A binder for this site has to cover a mixed surface, where aromatic and aliphatic side chains from helices and loops lie among charged and polar groups, and it has to do so without crowding the former or burying the latter unpaired. The target is the type I-E CRISPR-associated protein Cse2/CasB from Actinomycetes, or possibly one domain of it.

Target sequence: MSEKLVLSSGKCFLHEVLCRREEKEYRQNRANLRRGADTTTEVYAFPYVYPQLPQEATTQERLVLMRVAALAAEFGNIPAVGSDTPAKSLGRWAYEVSRQRMLDRQQQVAFNPKKLDVVGERLAYLHTQDFEEAVRAVSRLMSIASSLSNVPAFDYIALYSLFSYWGNGISEKSQRVRMRVLQDYYGSFGSLIE

Starting minibinder, 81 residues: SEELLAALKSRAAGQVYTAQVMVLMEPGGEEEDPPSDDPVDQALNEFRRQARRAKRRGEDPMPLIKAAYRRVLSILQEQAQ

Predicted complex (target, then binder):
């Protein structure tokens, strides 16, 4: 009961942020939400994030929402997927970033497991990273994506769900959730095996 | 359906490529894979053993990758029926 309510409440808030992040009247909200990316400044985001979840939400559940909202506030030039489109996993999005980066550099779209591109290199250890490290890794990928000629739409709601289940990397559920990012990334190159 | 087949192919490729990248990243020494009753895990464990040998011998893993992909895809297709 509380887990589902926490997730739905967080998704509702993220939809608000995505709808409003470019509004002039939202500039102060957005500026404080951006501060939620860094532990030294995150207190400035607390008044905007903490009331959005039920009282029984854990500290970790609040941190997950705060970090994803900070990414949404930071990367206004990365479009969000449409609300009526199929979910796009982080791994699929990362493939789209790799693909577009290769195209921008006039390279053939290819996957070589012995020579990963910069996106693949940053993803390769993602499953071993704790939540805060994983957030920073995603932020770096979003920075790379921001420079592309055609920026792939990002699914902030899917990211929120992913990080809500990121876990400690020890349980089978946590390991499968984390590994699915890499599997989706590599699987998106799948036609290249045949 | 064509959508289902494409999804299964993507899943098979993703699992095999992930296993290969993980083998290449291992710090050395022989790693043991956890036993599993899942036929896909069993196929991936066999692939990892083969891939580790190829890594030690400096051999091209692509024939192993293609064989593992076909095997995993076949298992996934049977499970979907």
């Amino acid at each position: 009961m509380s887990e589902k309510l926490v997730l739905s409440s967080g998704k509702c808030f993220l939809h608000e942020v995505l709808c409003r992040r470019e509004e002039k009247e939202y500039r102060q909200n957005r500026a404080n939400l951006r501060r939620g990316a860094d532990t030294t400044t995150e207190v400035y985001a607390f008044p905007y994030v903490y009331p959005q979840l039920p009282q029984e939400a854990t500290t970790q559940e609040r941190l997950v929402l705060m970090r994803v909202a900070a990414l949404a506030a930071e990367f206004g030039n990365i479009p969000a997927v449409g609300s009526d489109t199929p979910a796009k996993s982080l791994g699929r999005w990362a493939y789209e970033v790799s693909r577009q980066r290769m195209l921008d550099r006039q390279q053939q779209v290819a996957f070589n497991p012995k020579k990963l591109d910069v996106v693949g290199e940053r993803l390769a250890y993602l499953h071993t990273q704790d939540f805060e490290e994983a957030v920073r890794a995603v932020s770096r990928l979003m920075s790379i994506a921001s420079s592309l000629s055609n920026v792939p739409a990002f699914d902030y709601i899917a990211l929120y769900s992913l990080f809500s289940y990121w876990g400690n990397g020890i349980s089978e559920k946590s390991q499968r959730v984390r590994m699915r990012v890499l599997q989706d990334y590599y699987g998106s190159f799948g036609s290249l095996i045949e | 359906s064509e959508e289902l087949l494409a999804a299964l192919k993507s899943r098979a490729a993703g699992q095999v490529y992930t296993a290969q990248v993980m083998v290449l990243m291992e710090p050395g020494g022989e790693e043991e894979d956890p036993p599993s009753d899942d036929p896909v895990d069993q196929a991936l464990n066999e692939f990892r053993r083969q891939a580790r040998r190829a890594k030690r011998r400096g051999e091209d893993p692509m024939p192993l990758i293609k064989a593992a992909y076909r095997r995993v895809l076949s298992i996934l297709q049977e499970q979907a029926q």

Nothing here is measured in a lab, and every structure and effect comes from computational prediction.

Residues numbered above 100 belong to the target, and the rest to the binder. At the start, binder helix 1 supplies most of the interface, with Y17, T18, V21, M22 and M25 along its contact face, while helix 3 adds P61 and Y69. Each design is compared with the parent sequence, meaning the best one so far.

A13T/Y17D, both in helix 1, is predicted to weaken binding greatly. In the parent sequence, A13 only grazes target G187, G190 and I193, whereas Y17 lies against F111, Y186 and I193. The variant cannot be placed on the target with confidence. Trading an aromatic ring for a short carboxylate in such nonpolar surroundings is a likely cause, although the two substitutions are not separated here.

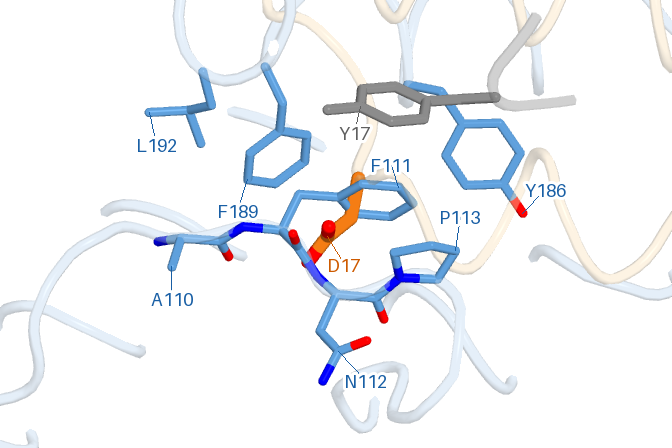
Y17D laid onto the parent's pose, with the old side chain in gray, the new one in orange, and target residues including F111, Y186 and L192 in blue. Only one of the repeated predictions is pictured each time, with dashes for its possible hydrogen bonds; the discussion ignores those that don't recur across predictions.

With T18A/Q20Y, predicted binding is improved. T18 in helix 1 touches target M179, Q183 and Y186, while the smaller A18 sits against L182 and Q183. Position 20 keeps its contact with target P113, which binder P61 now also reaches. Alanine may let the helix settle closer, and a tyrosine ring is a good partner for proline, but neither can be credited alone. Both substitutions enter the parent sequence.

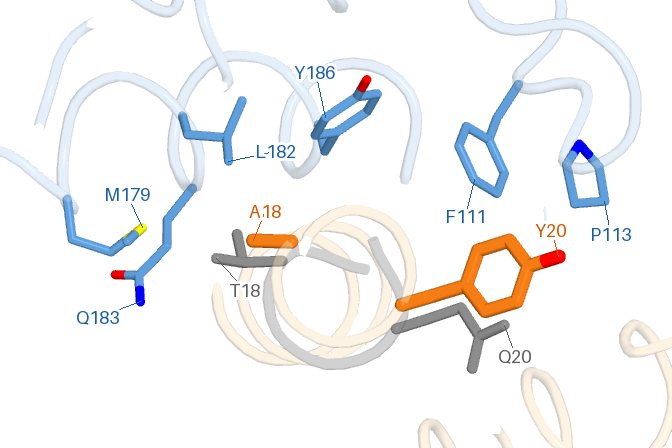
T18A/Q20Y with target P113, M179, L182, Q183 and Y186.

Y17K sharply reduces predicted binding. The ring that rests on target F111, Y186 and I193 is gone, and no reliable bound arrangement emerges. This time position 17 changes alone. Together with the aspartate design, the result suggests that this patch needs a large, mostly nonpolar side chain and accepts neither charge.

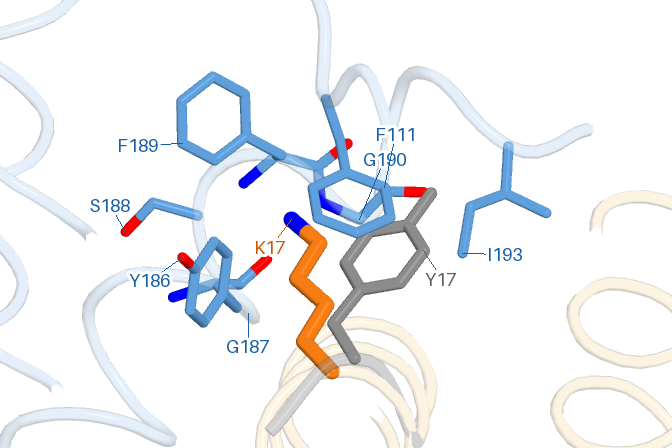
Y17K laid onto the parent's pose, near target F111, Y186 and I193.

P35E is predicted to strengthen binding. The position lies in a binder loop, and neither proline nor glutamate makes a lasting contact with the target, so the contacts do not explain the gain. An indirect effect of loop flexibility or overall charge is possible. E35 is carried forward.

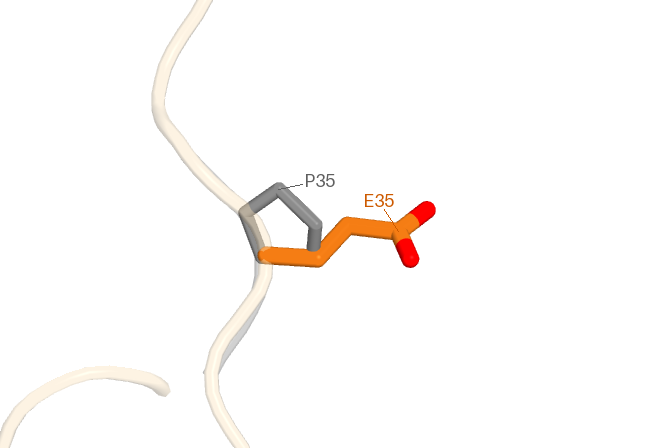
P35E in the binder, with no target residue close enough to be drawn.

Predicted binding is essentially unchanged by S10R. In helix 1, serine forms a hydrogen bond to the backbone of target G187. Arginine leans on that glycine instead, and binder K9 stops packing against target E194. The exchanges appear to roughly cancel, and the parent sequence keeps S10.

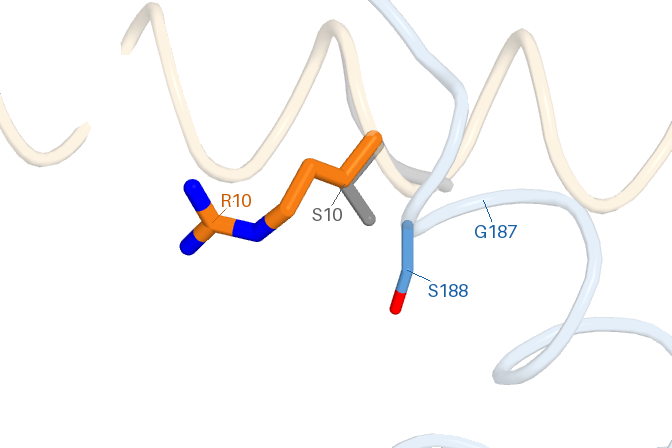
S10R beside target G187 and S188.

For M22H/M25W, predicted binding is greatly reduced. Both methionines extend from helix 1 to helical parts of the target, M22 to H127 and M179, and M25 to A124 and Y125. With two rigid rings in their place, the binder has no well-defined position on the target. Flexible nonpolar chains may fit this surface better, though the share of each substitution is unknown.

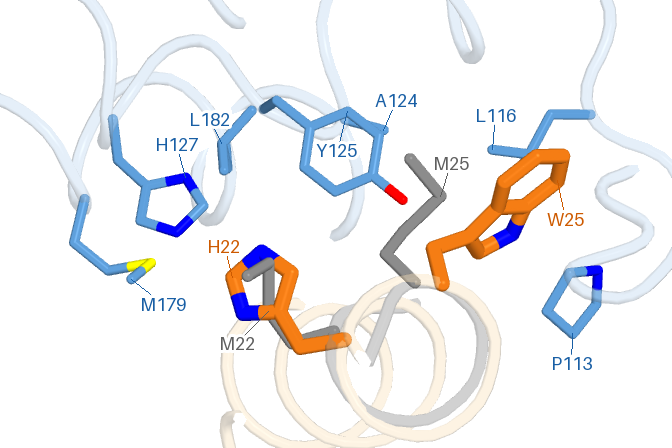
M22H/M25W with target A124, Y125, H127 and M179.

K66W, in helix 3, also weakens predicted binding by a wide margin. The lysine only brushes target I193, yet the tryptophan variant yields no trustworthy complex. So light a contact does not account for the loss. A bulky indole might obstruct the nearby target loop or disturb the binder's own helices.

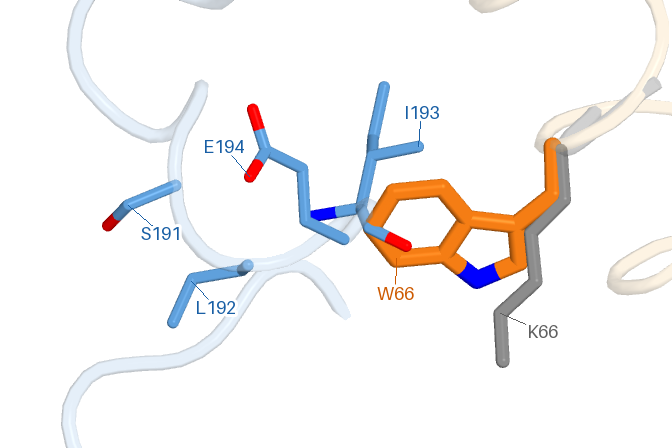
K66W laid onto the parent's pose, next to target S191, L192, I193 and E194.

M22F reduces predicted binding. Phenylalanine retains target H127 and M179 and adds L182. Elsewhere, Y17 gains target F189 and M25 gains L116 and E121, while A18 loses Q183. The rigid ring may shift helix 1 into a less favorable seat, which would show how added contacts can accompany a poorer fit. M22 stays.

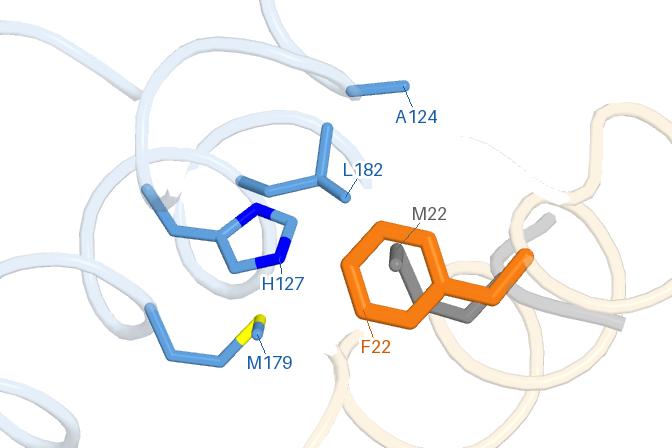
M22F among target A124, H127, M179 and L182.

R11E improves predicted binding. In the parent sequence, this helix 1 arginine lies close to target R180, setting two positive charges side by side. Glutamate turns that repulsion into a salt bridge, the most direct explanation for the gain. The interface also rearranges: binder D60 pairs with target K114, M62 reaches L192, Y17 exchanges I193 for L192, and K9 loses its salt bridge and packing with E194. E11 joins A18, Y20 and E35 in the parent sequence.

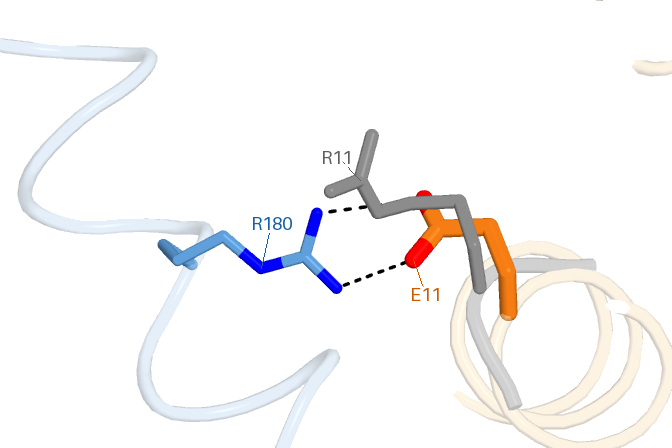
R11E and target R180.

A large drop in predicted binding follows A13M. The alanine lightly touches target Y186 and G187, whereas methionine presses against G187 and G190. The salt bridge from D60 to target K114 disappears, and I65 and K66 both leave L192, with K66 moving to I193. There seems to be too little room near these glycines for a long side chain without displacing helix 3 from its contacts.

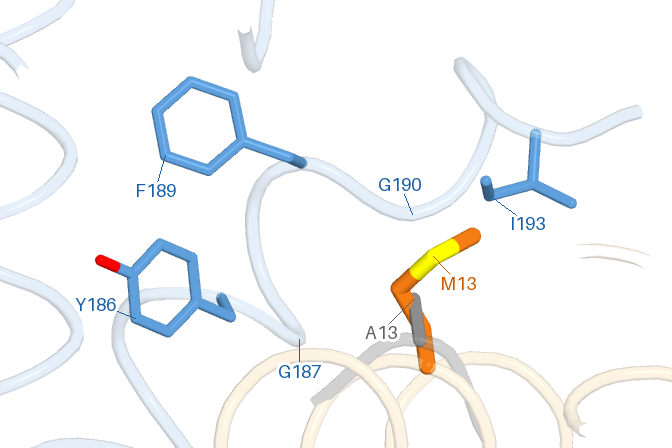
A13M with target Y186, G187, G190 and I193.

A18V is predicted to weaken binding substantially. Valine keeps the contacts with target L182 and Q183 and adds Y186. However, M22, one helical turn away, loses M179 and L182, and Y17 trades L192 for F189. A new hydrogen bond from Y69 to target E194 does not compensate. The branched side chain probably acts as a wedge under helix 1.

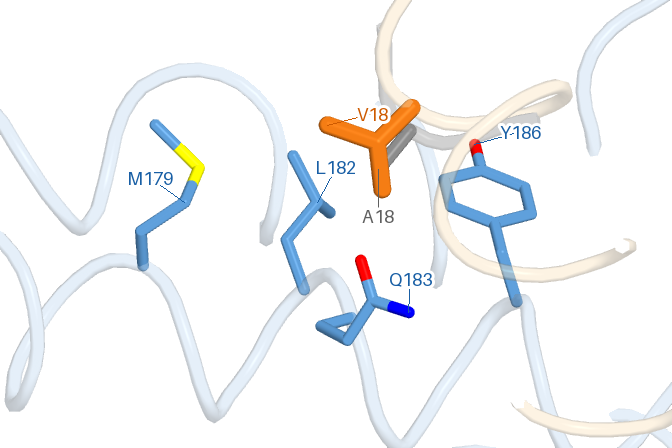
A18V facing target M179, L182, Q183 and Y186.

With G14T/V21L, predicted binding is far lower. G14 skims target Q183, Y186 and G187, and V21 nestles among F111, L116 and Y186. Both substitutions add bulk to the contact face of helix 1, and the variant has no dependable docked position. Crowding around Y186 is plausible, but either change could be responsible.

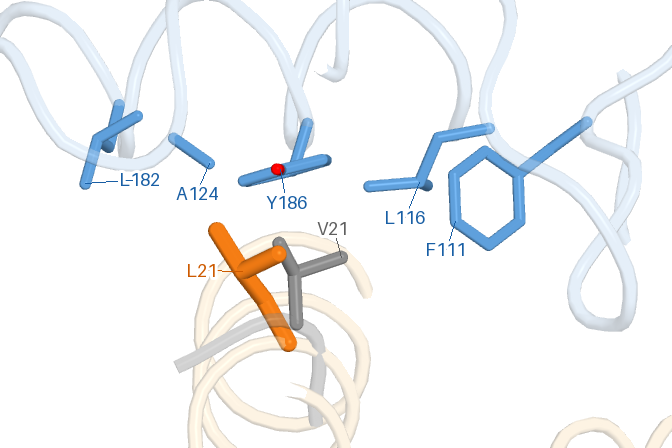
V21L with target F111, L116, A124, L182 and Y186.

Y20I strongly reduces predicted binding. Isoleucine still touches target P113, but A18 loses both L182 and Q183, Y17 slips from L192 back to I193, and K9 pairs with E194 again. The flat tyrosine ring may hold the proline, and with it the position of helix 1, in a way that a branched aliphatic chain cannot.

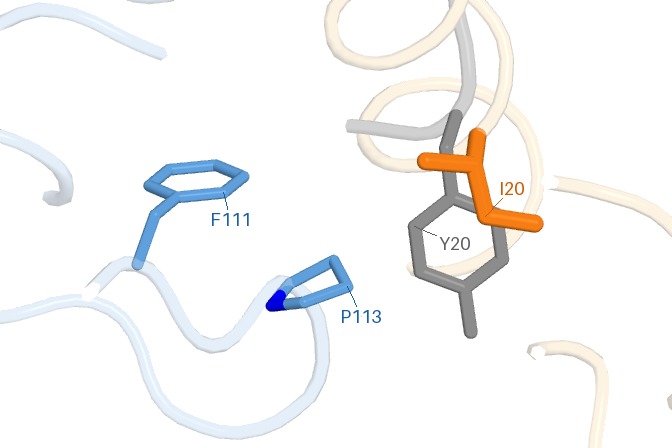
Y20I beside target F111 and P113.

Predicted binding falls steeply with M22N. Methionine now spans target H127, M179 and L182 in the parent sequence, and the asparagine variant cannot be confidently docked. A short polar amide probably fails to fill this largely nonpolar space, and burying it without hydrogen-bond partners would be costly.

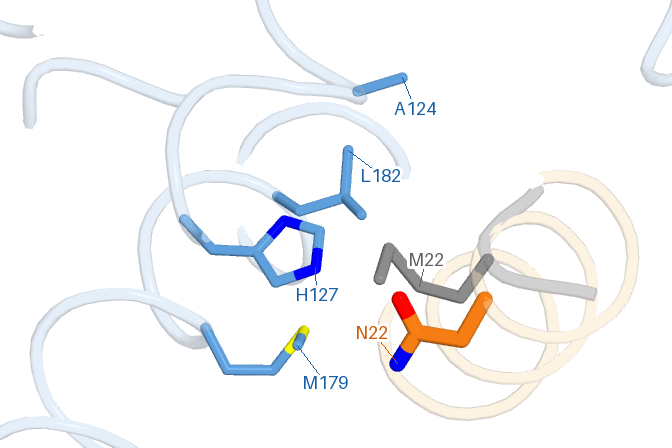
M22N near target A124, H127, M179 and L182.

I65V is predicted to weaken binding severely. From helix 3, isoleucine reaches both target P113 and L192, linking two separate loops. Valine, just one carbon smaller, holds no consistent contact with the target. The extra reach of isoleucine thus appears to matter, however conservative the substitution looks.

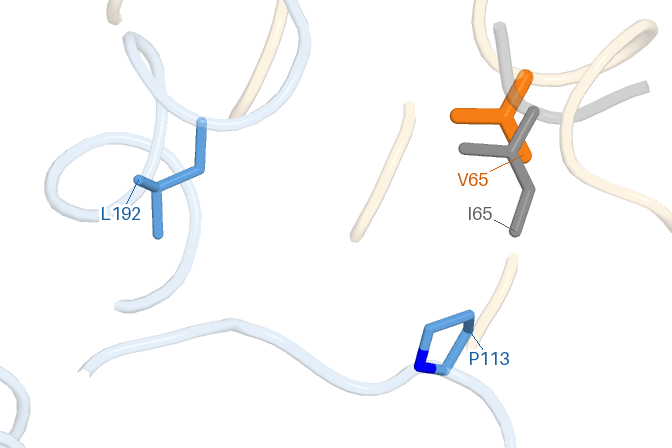
I65V with target P113 and L192.

A18L leaves predicted binding much reduced. Leucine adds target M179 and Y186 to alanine's contacts with L182 and Q183, but its neighbors give ground: M22 loses L182, V21 loses F111, and Y17 moves from L192 to I193. As with valine, added volume at position 18 seems to pry other side chains out of place.

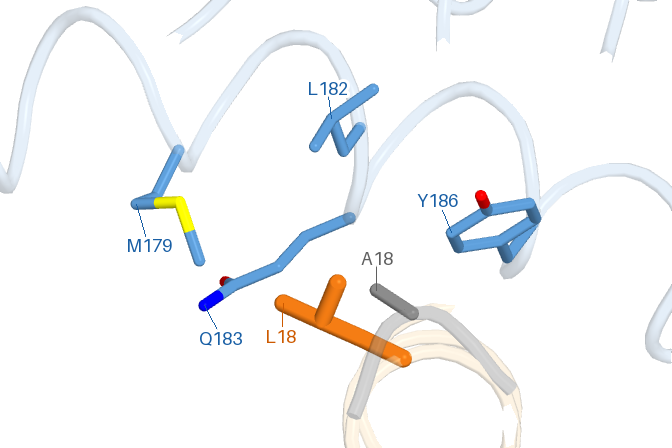
A18L among target M179, L182, Q183 and Y186.

M22Y causes a large loss of predicted binding. Tyrosine touches the same target residues as methionine, H127, M179 and L182. Farther along the interface, though, Y17, M62 and I65 all lose L192, while Y17 and Y69 pick up I193. This fits the phenylalanine result and suggests that a ring at position 22 is accommodated only by shifting the binder.

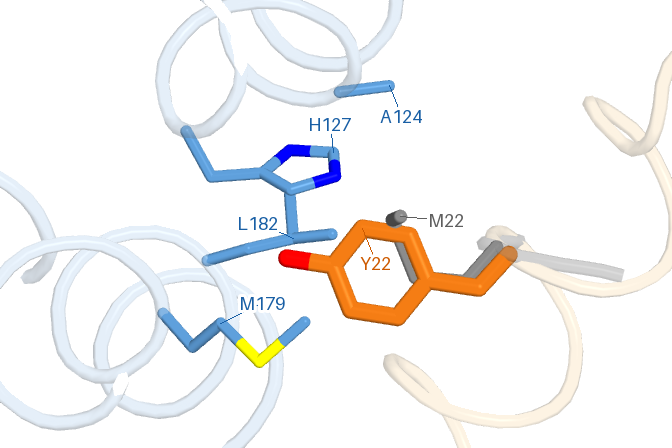
M22Y with target A124, H127, M179 and L182.

For Q15F/V21I, predicted binding is heavily reduced. In helix 1, phenylalanine turns a glancing contact with target Q183 into a fuller one, and I21 keeps L116 and Y186 but exchanges F111 for A124. Again Y17, M62 and I65 let go of L192. Extra bulk at position 21 would be consistent with the leucine design, but neither design isolates that position. The parent sequence is retained.

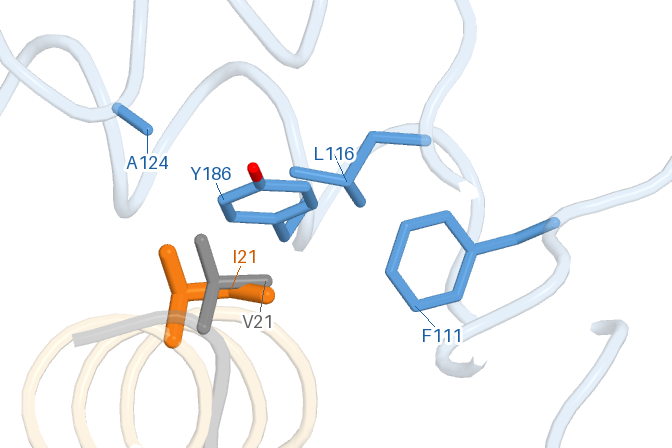
V21I with target F111, L116, A124 and Y186.

The best design overall carries R11E/T18A/Q20Y/P35E. Its predicted binding is greatly improved over the start, and its interface is modelled with confidence.

Final sequence: SEELLAALKSEAAGQVYAAYVMVLMEPGGEEEDPESDDPVDQALNEFRRQARRAKRRGEDPMPLIKAAYRRVLSILQEQAQ

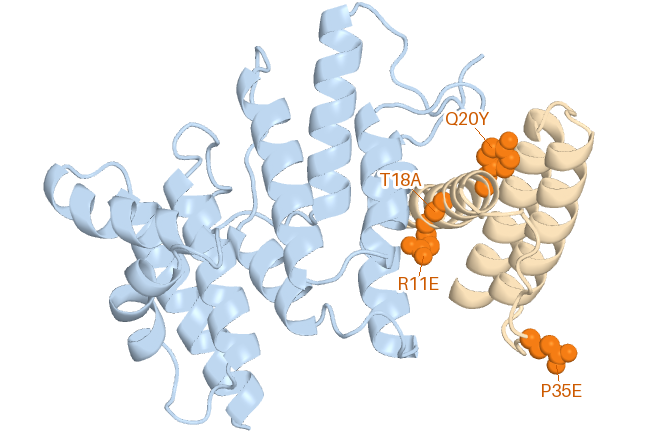
The whole final complex, with the target in pale blue, the binder in pale orange, and the substituted side chains E11, A18, Y20 and E35 as orange spheres.

The predictions favor a binder whose helix 1 lies close against the target, with large and small side chains in specific places. They favor tyrosine at 17 against target F111, Y186 and L192, tyrosine at 20 against P113, and flexible methionine at 22 against H127, M179 and L182. Between these, alanine does best among the residues tried at 13 and 18. G14, V21 and M25 are sensible to keep, although they are changed only in paired substitutions. On helix 3, isoleucine at 65 spans target P113 and L192 alongside M62, and loss of contact with L192 recurs among designs with much weaker predicted binding.

Among the polar contacts, the predictions favor glutamate at 11 opposite target R180, accompanied by a salt bridge from D60 to K114. Position 10 tolerates serine or arginine, and glutamate at 35 helps for reasons the contacts do not reveal. The changes to avoid are a charge at 17, a positive charge facing R180, added bulk at 13 or 18, isoleucine at 20, a ring or short polar group at 22, a shorter chain at 65, and tryptophan at 66.